How does a binder grip a surface where oily and charged side chains lie side by side? It must cover the hydrophobic ones without stranding the charges away from water or a partner. That is the problem posed by this largely helical site on ParE, the toxin of a type II toxin-antitoxin system (parDE) from Pseudomonadota.

The toxin sequence: MLLLRKDAEADIRSAFKWYEHQKKGLGRVFIAEIDRVITSVEEQPELYAEVFGSVRRALSRRFPYAVYFVRRDLHVIILGVLHQRRHPAVWQKRF

The starting binder, a nanobody: QVQLVESGGGLVQPGRSLRLSCAASGYMLRRLIMAWYRQAPGKQRELVASINSKGDTHYADSVKGRFTISRDNGKNTVYLQMNSLKPEDTAVYYCNVGFDLYWGQGTQVTVSS

In silico complex, binder last:
Amino acid sequence: MLLLRKDAEADIRSAFKWYEHQKKGLGRVFIAEIDRVITSVEEQPELYAEVFGSVRRALSRRFPYAVYFVRRDLHVIILGVLHQRRHPAVWQKRF
Amino acid sequence: QVQLVESGGGLVQPGRSLRLSCAASGYMLRRLIMAWYRQAPGKQRELVASINSKGDTHYADSVKGRFTISRDNGKNTVYLQMNSLKPEDTAVYYCNVGFDLYWGQGTQVTVSS
Repeated sequence: MLLLRKDAEADIRSAFKWYEHQKKGLGRVFIAEIDRVITSVEEQPELYAEVFGSVRRALSRRFPYAVYFVRRDLHVIILGVLHQRRHPAVWQKRF
Repeated sequence: QVQLVESGGGLVQPGRSLRLSCAASGYMLRRLIMAWYRQAPGKQRELVASINSKGDTHYADSVKGRFTISRDNGKNTVYLQMNSLKPEDTAVYYCNVGFDLYWGQGTQVTVSS
């Protein structure tokens, strides 16, 4: 089952707003891309290596963003959606 | 901001039907689970039905065979078809997306002679 933490939802909203200000419609393309990445994560979470404790990372190909998640029993929990160049301490402290 | 707007509630006689709708405004991930909860006065809010993005459903025992949840992923809309309504179904019905992410304001359903 897929769960999205409030922090991760806020990450997506912030990126959406930023891309929409860059170009009308680009935020929608971003959301669609993140939705595709999350689909892969939910279907095959084991394809993604752990990068910090039990936290795994899936990279977007179309945008410089990564999806951070954990597997808990039958759940996939999305912890954050962050720019790839963010300092690790920023998200490690959150997770 | 994502906002959820419920519609379709009302006052009906026992044995009749209602169809609730909930539409999400704004852009939202399509992979999120959608659900209906209800709360009668003085009682805890309870899950009525849920549906995931693949169409898998779950129902509370009290509504199985009478209620049907469905979704339109293209419109980010979830529906609850409520048949054979009973006075016990009287409650405020809430639309929910993503467990604790988004809640609607609720729509009153009253089943009374």

All structures and binding effects here are computed, not measured, and may be mistaken. Residues are numbered sequentially along each chain, not by an antibody scheme. Every swap is in the binder, and each variant is compared with the parent, the best design so far.

Q: Binder Tyr27, in the CDR1 loop, rests against toxin Phe16 and Arg28 and has a backbone hydrogen bond with toxin Arg13. What does Tyr27Thr do?

A: The modelled interface deteriorates sharply, and the variant has no reliable placement on the toxin. Short, branched threonine probably cannot span the surface that tyrosine covers.

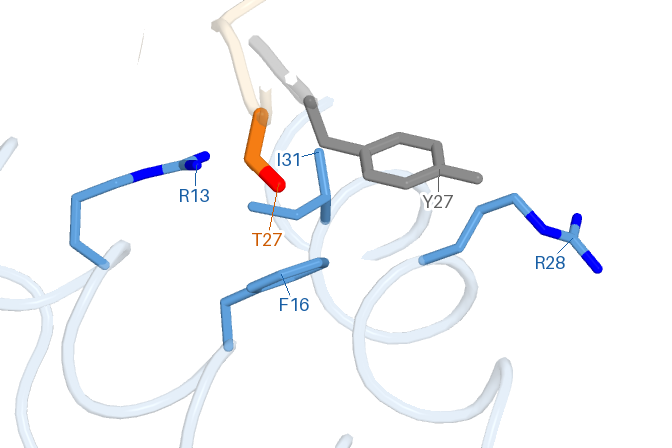
Tyr27Thr laid onto the parent's pose, with the old side chain gray, the new one orange, and toxin Arg13, Phe16, Arg28 and Ile31 blue. Here and below, any dashes link polar atoms that lie close in one sampled model; the text goes by what most predictions agree on, which may be fewer bonds.

Q: Tyr27Phe removes just the hydroxyl from the ring that meets toxin Phe16 and Arg28. How does it fare?

A: It is predicted to destabilize the complex. The ring still touches both residues, but the backbone bond to toxin Arg13 disappears. A polar tip may help position this stretch of the loop.

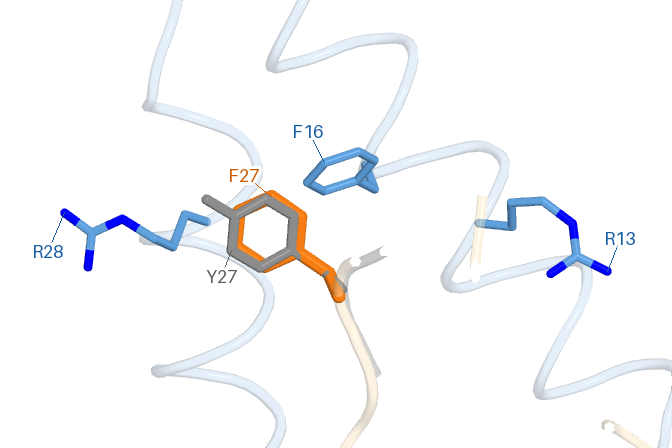
Tyr27Phe beside toxin Arg13, Phe16 and Arg28.

Q: What about Tyr27Asp, which puts a negative charge where the ring lies against toxin Phe16 and Arg28?

A: The modelled interface deteriorates, so tyrosine stays. Aspartate keeps the bond to toxin Arg13, touches Phe16 and forms a salt bridge with Arg28. The charge pair apparently does not make up for so short a side chain.

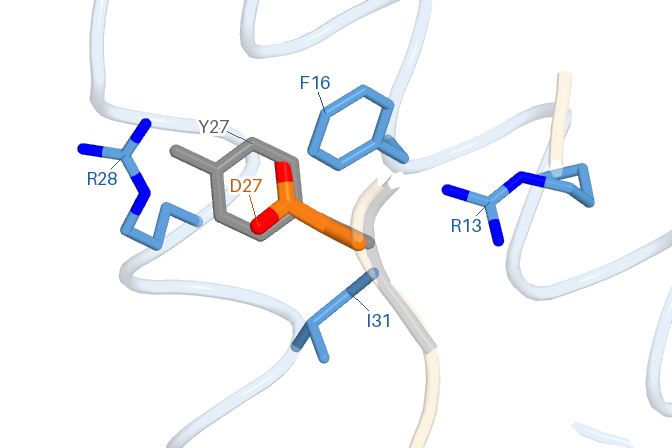
Tyr27Asp among toxin Arg13, Phe16, Arg28 and Ile31.

Q: Binder Met28 only grazes toxin Arg13 and Ile31. What follows from Met28Ile?

A: The modelled interface improves, and this variant becomes the parent. Isoleucine brushes the same two residues just as lightly, so the contacts do not explain the gain.

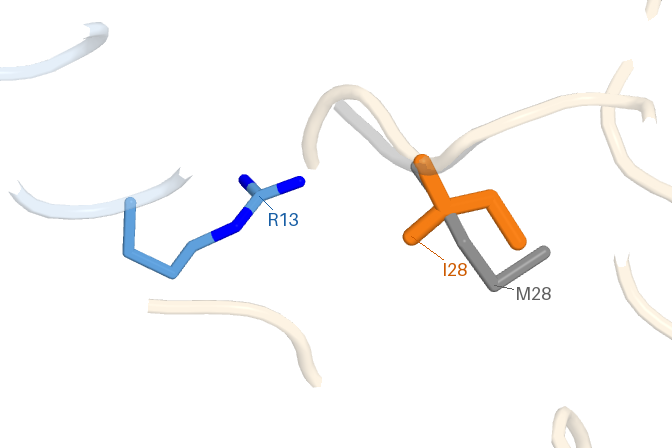
Met28Ile next to toxin Arg13.

Q: Binder Arg30 meets toxin Asp35 through a backbone hydrogen bond. What is the effect of Arg30Lys?

A: Predicted stability is essentially unchanged, and the parent keeps arginine. Lysine makes the same bond and is likewise long, flexible and positive, which may be why either serves.

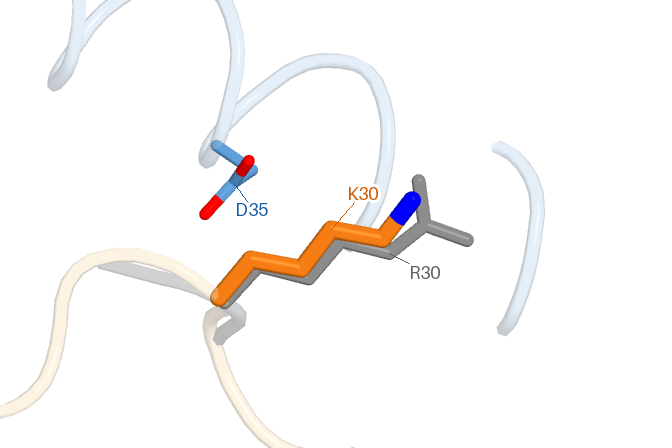
Arg30Lys with toxin Asp35.

Q: In the CDR3 loop, binder Tyr102 lies against toxin Glu9 and hydrogen-bonds to it. How does Tyr102His compare?

A: It is predicted to destabilize the complex greatly, leaving no trustworthy binding arrangement. Histidine can donate a hydrogen bond too, but its shorter reach may leave the toxin's carboxylate without a partner.

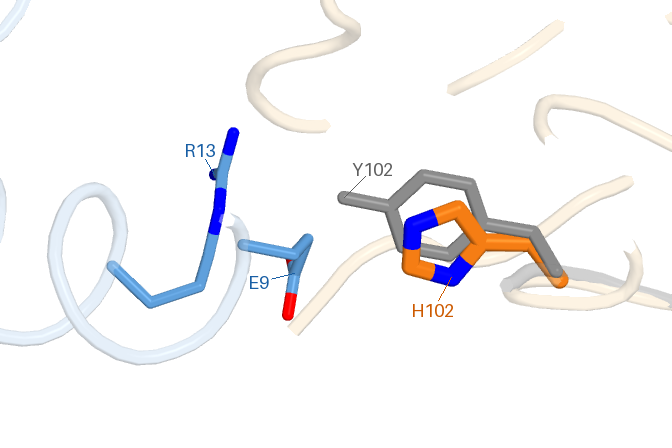
Tyr102His overlaid on the parent's pose near toxin Glu9 and Arg13.

Q: Binder Lys54, in CDR2, has no lasting contact with the toxin. Binder Phe99 covers toxin Met1 and Leu3, and binder Tyr102 engages toxin Glu9. What comes of Lys54His+Phe99Val+Tyr102Arg?

A: The modelled interface deteriorates severely, and its contacts cannot be assigned with confidence. Losing two aromatic rings from CDR3 is a plausible cause, though the three swaps cannot be judged separately.

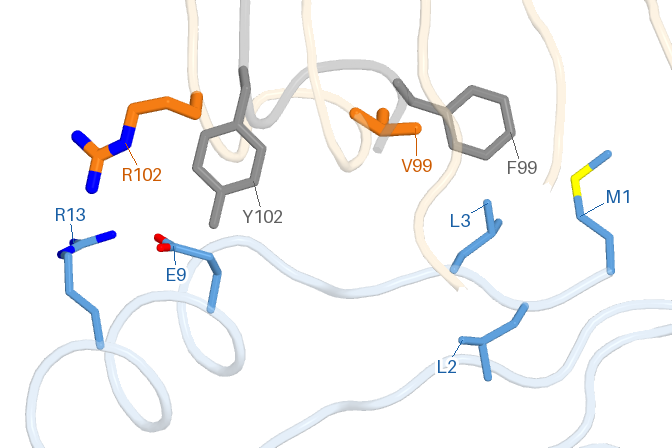
Tyr102Arg and Phe99Val with toxin Met1, Leu2, Leu3, Glu9 and Arg13.

Q: Three binder leucines meet the toxin: Leu29 at toxin Ile12 and Asp35, Leu32 at toxin Leu4, and Leu101 at toxin Leu4, Lys6 and Glu9. What does Leu29Phe+Leu32Phe+Leu101Gly do?

A: A large destabilization is predicted, with no dependable docking geometry. The rings may crowd spaces that fit leucine, while glycine removes a side chain and loosens the backbone. Any of these could be responsible.

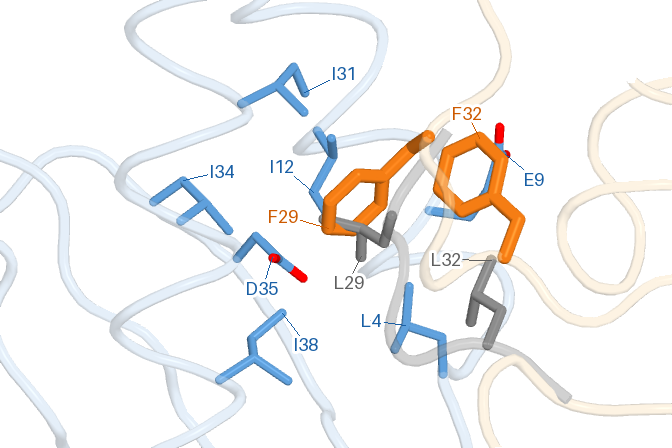
Leu29Phe and Leu32Phe amid toxin residues including Leu4, Ile12, Asp35 and Ile38.

Q: In the current parent, binder Arg31 lies along toxin Leu2, Ile38 and Thr39 and forms a salt bridge with toxin Glu42. What happens with Arg31Val?

A: The swap is predicted to stabilize the complex and is carried forward alongside Met28Ile. Valine gives up toxin Glu42 and Thr39, keeps Leu2 and Ile38, and recovers a backbone hydrogen bond to toxin Asp35 seen in the starting design. A compact hydrophobic group probably suits this oily patch and lets the backbone settle.

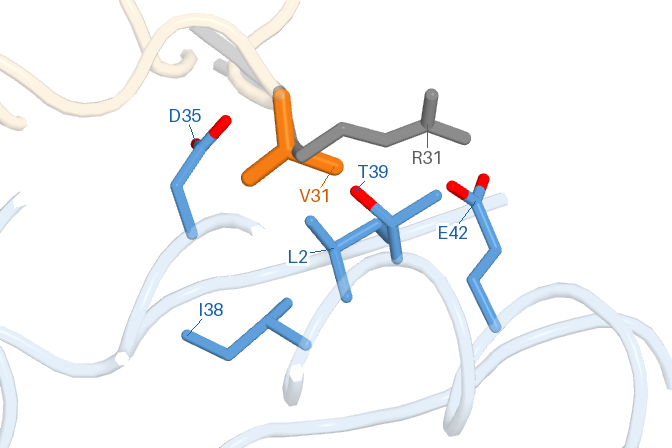
Arg31Val with toxin Leu2, Asp35, Ile38, Thr39 and Glu42.

Q: Binder Tyr27 now touches toxin Phe16, Arg28 and Ile31 and keeps its backbone bond to Arg13. Binder Ile28 skims toxin Arg13, and binder Arg30 has its backbone bond to toxin Asp35. How does Tyr27Glu+Ile28Met+Arg30Lys fare?

A: The modelled interface improves, and all three swaps enter the parent. Glutamate keeps the bond to toxin Arg13, lies against Phe16 and Arg28, and adds a salt bridge to the latter. The restored methionine makes only glancing contact, and lysine retains the bond to toxin Asp35. Glutamate, one carbon longer than aspartate, may combine charge pairing with enough reach, but no variant tests it alone.

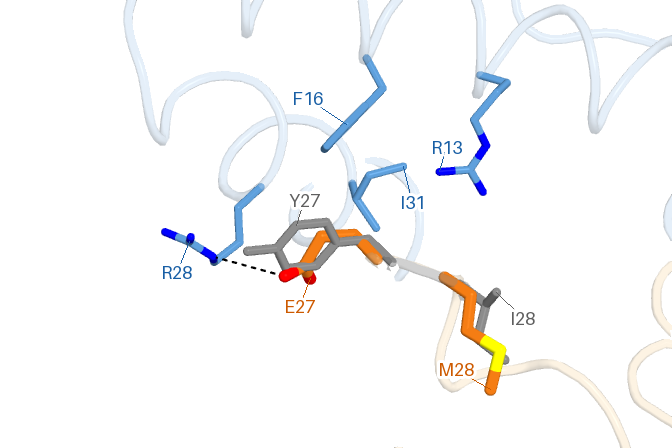
Tyr27Glu and Ile28Met beside toxin Arg13, Phe16, Arg28 and Ile31.

Q: Binder Lys30 now supplies a backbone bond to toxin Asp35. What does Lys30His change?

A: The modelled interface deteriorates drastically, and the binder's position becomes uncertain. A backbone contact alone does not explain this. Perhaps a flexible positive side chain matters near the acidic toxin Asp35, and histidine is stiffer and mostly neutral.

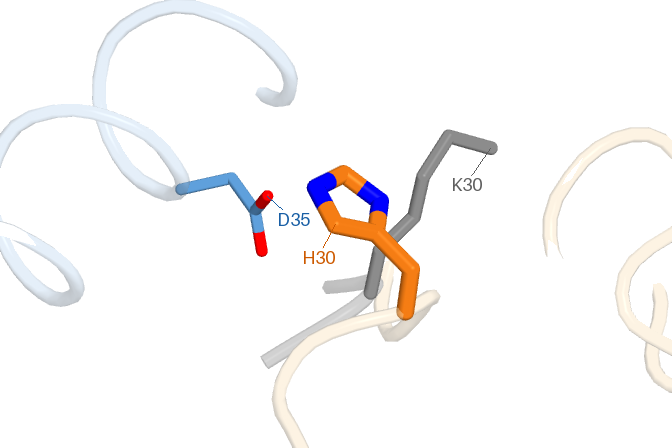
Lys30His laid onto the parent's pose by toxin Asp35.

Q: Binder Leu29 sits against toxin Ile12, Ile34 and Asp35 in this parent. What is the result of Leu29Lys?

A: It is predicted to destabilize the complex strongly, and no convincing fit emerges. Although toxin Asp35 offers an opposite charge, burying lysine between isoleucines probably costs too much.

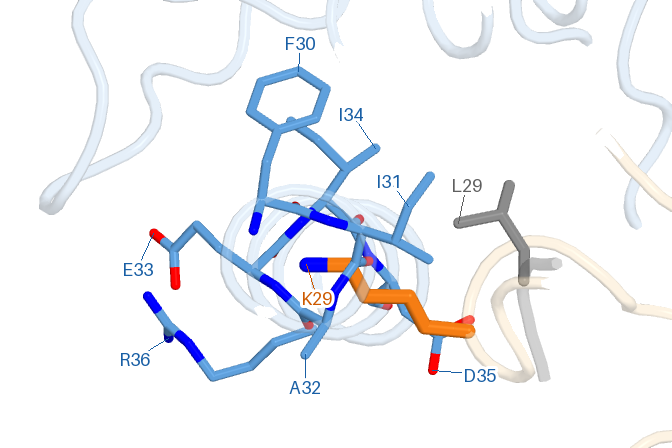
Leu29Lys on the parent's pose, alongside toxin Phe30 through Arg36.

Q: Consider Leu29Lys+Phe99Tyr+Leu101Gln. It pairs that same lysine with swaps at binder Phe99, which covers toxin Met1 and Leu3, and binder Leu101, which meets toxin Leu4, Lys6 and Glu9. What happens?

A: The modelled interface deteriorates greatly, with no clear bound arrangement. All three swaps add polarity at hydrophobic contacts. Since Leu29Lys is damaging by itself, the variant says little about tyrosine at binder position 99.

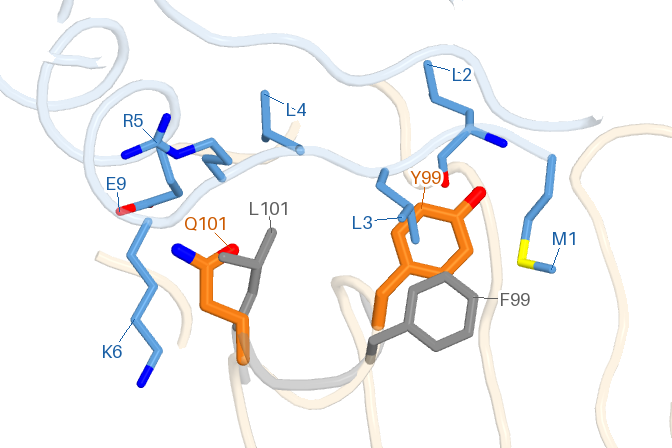
Phe99Tyr and Leu101Gln overlaid on the parent's pose, with toxin Met1 through Lys6 and Glu9.

Q: Binder Glu27 pairs with toxin Arg28, binder Leu29 meets toxin Ile12, Ile34 and Asp35, and binder Leu32 touches toxin Leu4. How does Glu27Asp+Leu29Ile+Leu32Ile compare?

A: Heavy destabilization is predicted, and the binder cannot be placed reliably. Each swap preserves chemical class, which suggests that length or branching matters at one or more of these positions.

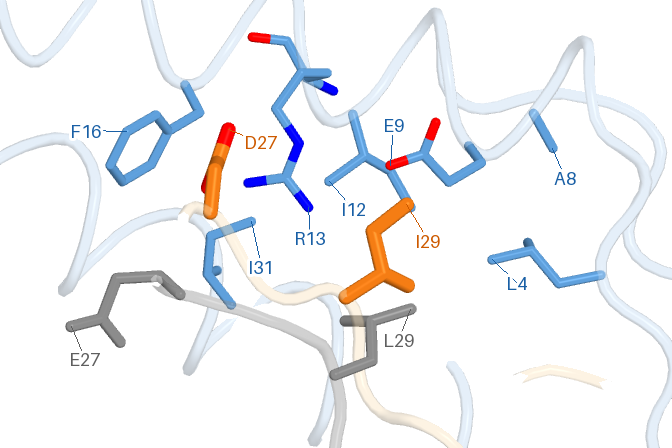
Leu29Ile and Glu27Asp on the parent's pose, with toxin residues including Leu4, Ile12, Arg13 and Phe16.

Q: What does Leu101Gln do alone, replacing the leucine that lies across toxin Leu4, Lys6 and Glu9?

A: The modelled interface deteriorates steeply, leaving the new contacts unresolved. Leucine probably shields toxin Leu4 and the hydrocarbon stems of the two charged residues, a job for which a polar amide is poorly suited.

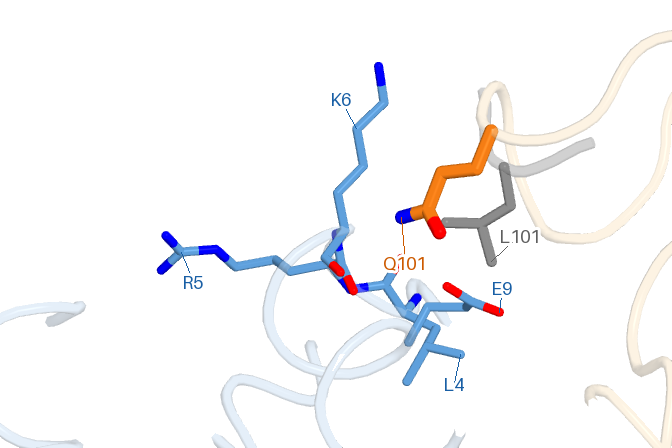
Leu101Gln laid onto the parent's pose near toxin Leu4, Arg5, Lys6 and Glu9.

Q: Leu29Val+Phe99Val+Tyr102Arg alters the binder's contacts around toxin Ile12, Leu3 and Glu9, respectively. What is the outcome?

A: The variant is predicted to destabilize the complex severely and has no well-defined pose. The valines may leave hydrophobic gaps, and arginine may not replace tyrosine's fit at toxin Glu9 despite its complementary charge. Their separate shares are unknown.

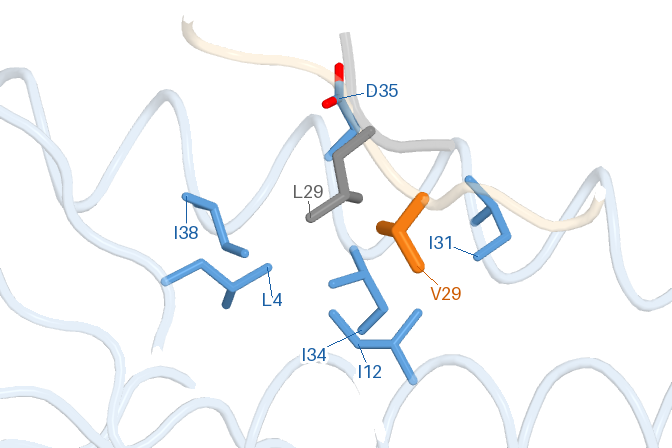
Leu29Val on the parent's pose among toxin Leu4, Ile12, Ile31, Ile34, Asp35 and Ile38.

The best design overall is the starting binder with Tyr27Glu+Arg30Lys+Arg31Val. Its interface is modelled with confidence and is greatly improved over the start.

Its sequence: QVQLVESGGGLVQPGRSLRLSCAASGEMLKVLIMAWYRQAPGKQRELVASINSKGDTHYADSVKGRFTISRDNGKNTVYLQMNSLKPEDTAVYYCNVGFDLYWGQGTQVTVSS

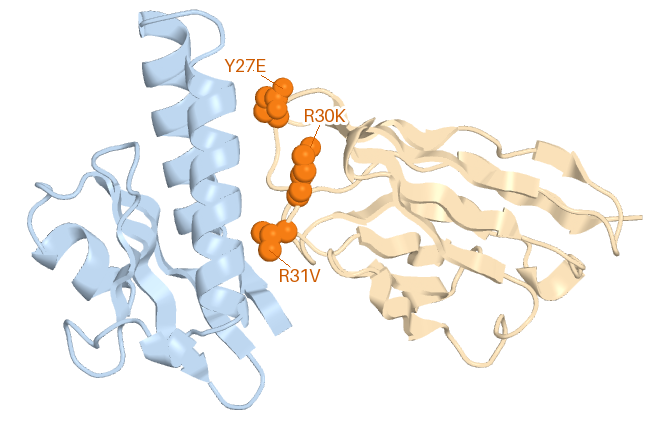
The whole final complex, with the toxin pale blue, the binder pale orange, and the side chains that differ from the start as orange spheres.

The predictions favor a binder that holds this toxin through CDR1 and CDR3. In CDR1, position 27 appears to need reach and a polar tip, with glutamate in the best design covering toxin Phe16 and pairing with toxin Arg28. Binder Leu29 and Leu32 supply hydrophobic contact, although Leu32 is never changed alone. Lysine or arginine suits position 30, and compact valine suits position 31 beside toxin Leu2 and Ile38, with both positions making backbone bonds to toxin Asp35.

In CDR3, the favored designs keep leucine at 101 against toxin Leu4, tyrosine at 102 bonded to toxin Glu9 and, on evidence from combined swaps only, phenylalanine at 99 over toxin Met1 and Leu3. The predictions argue against short side chains or phenylalanine at binder position 27, histidine at 30 or 102, and charged or polar replacements for the leucines at 29 and 101.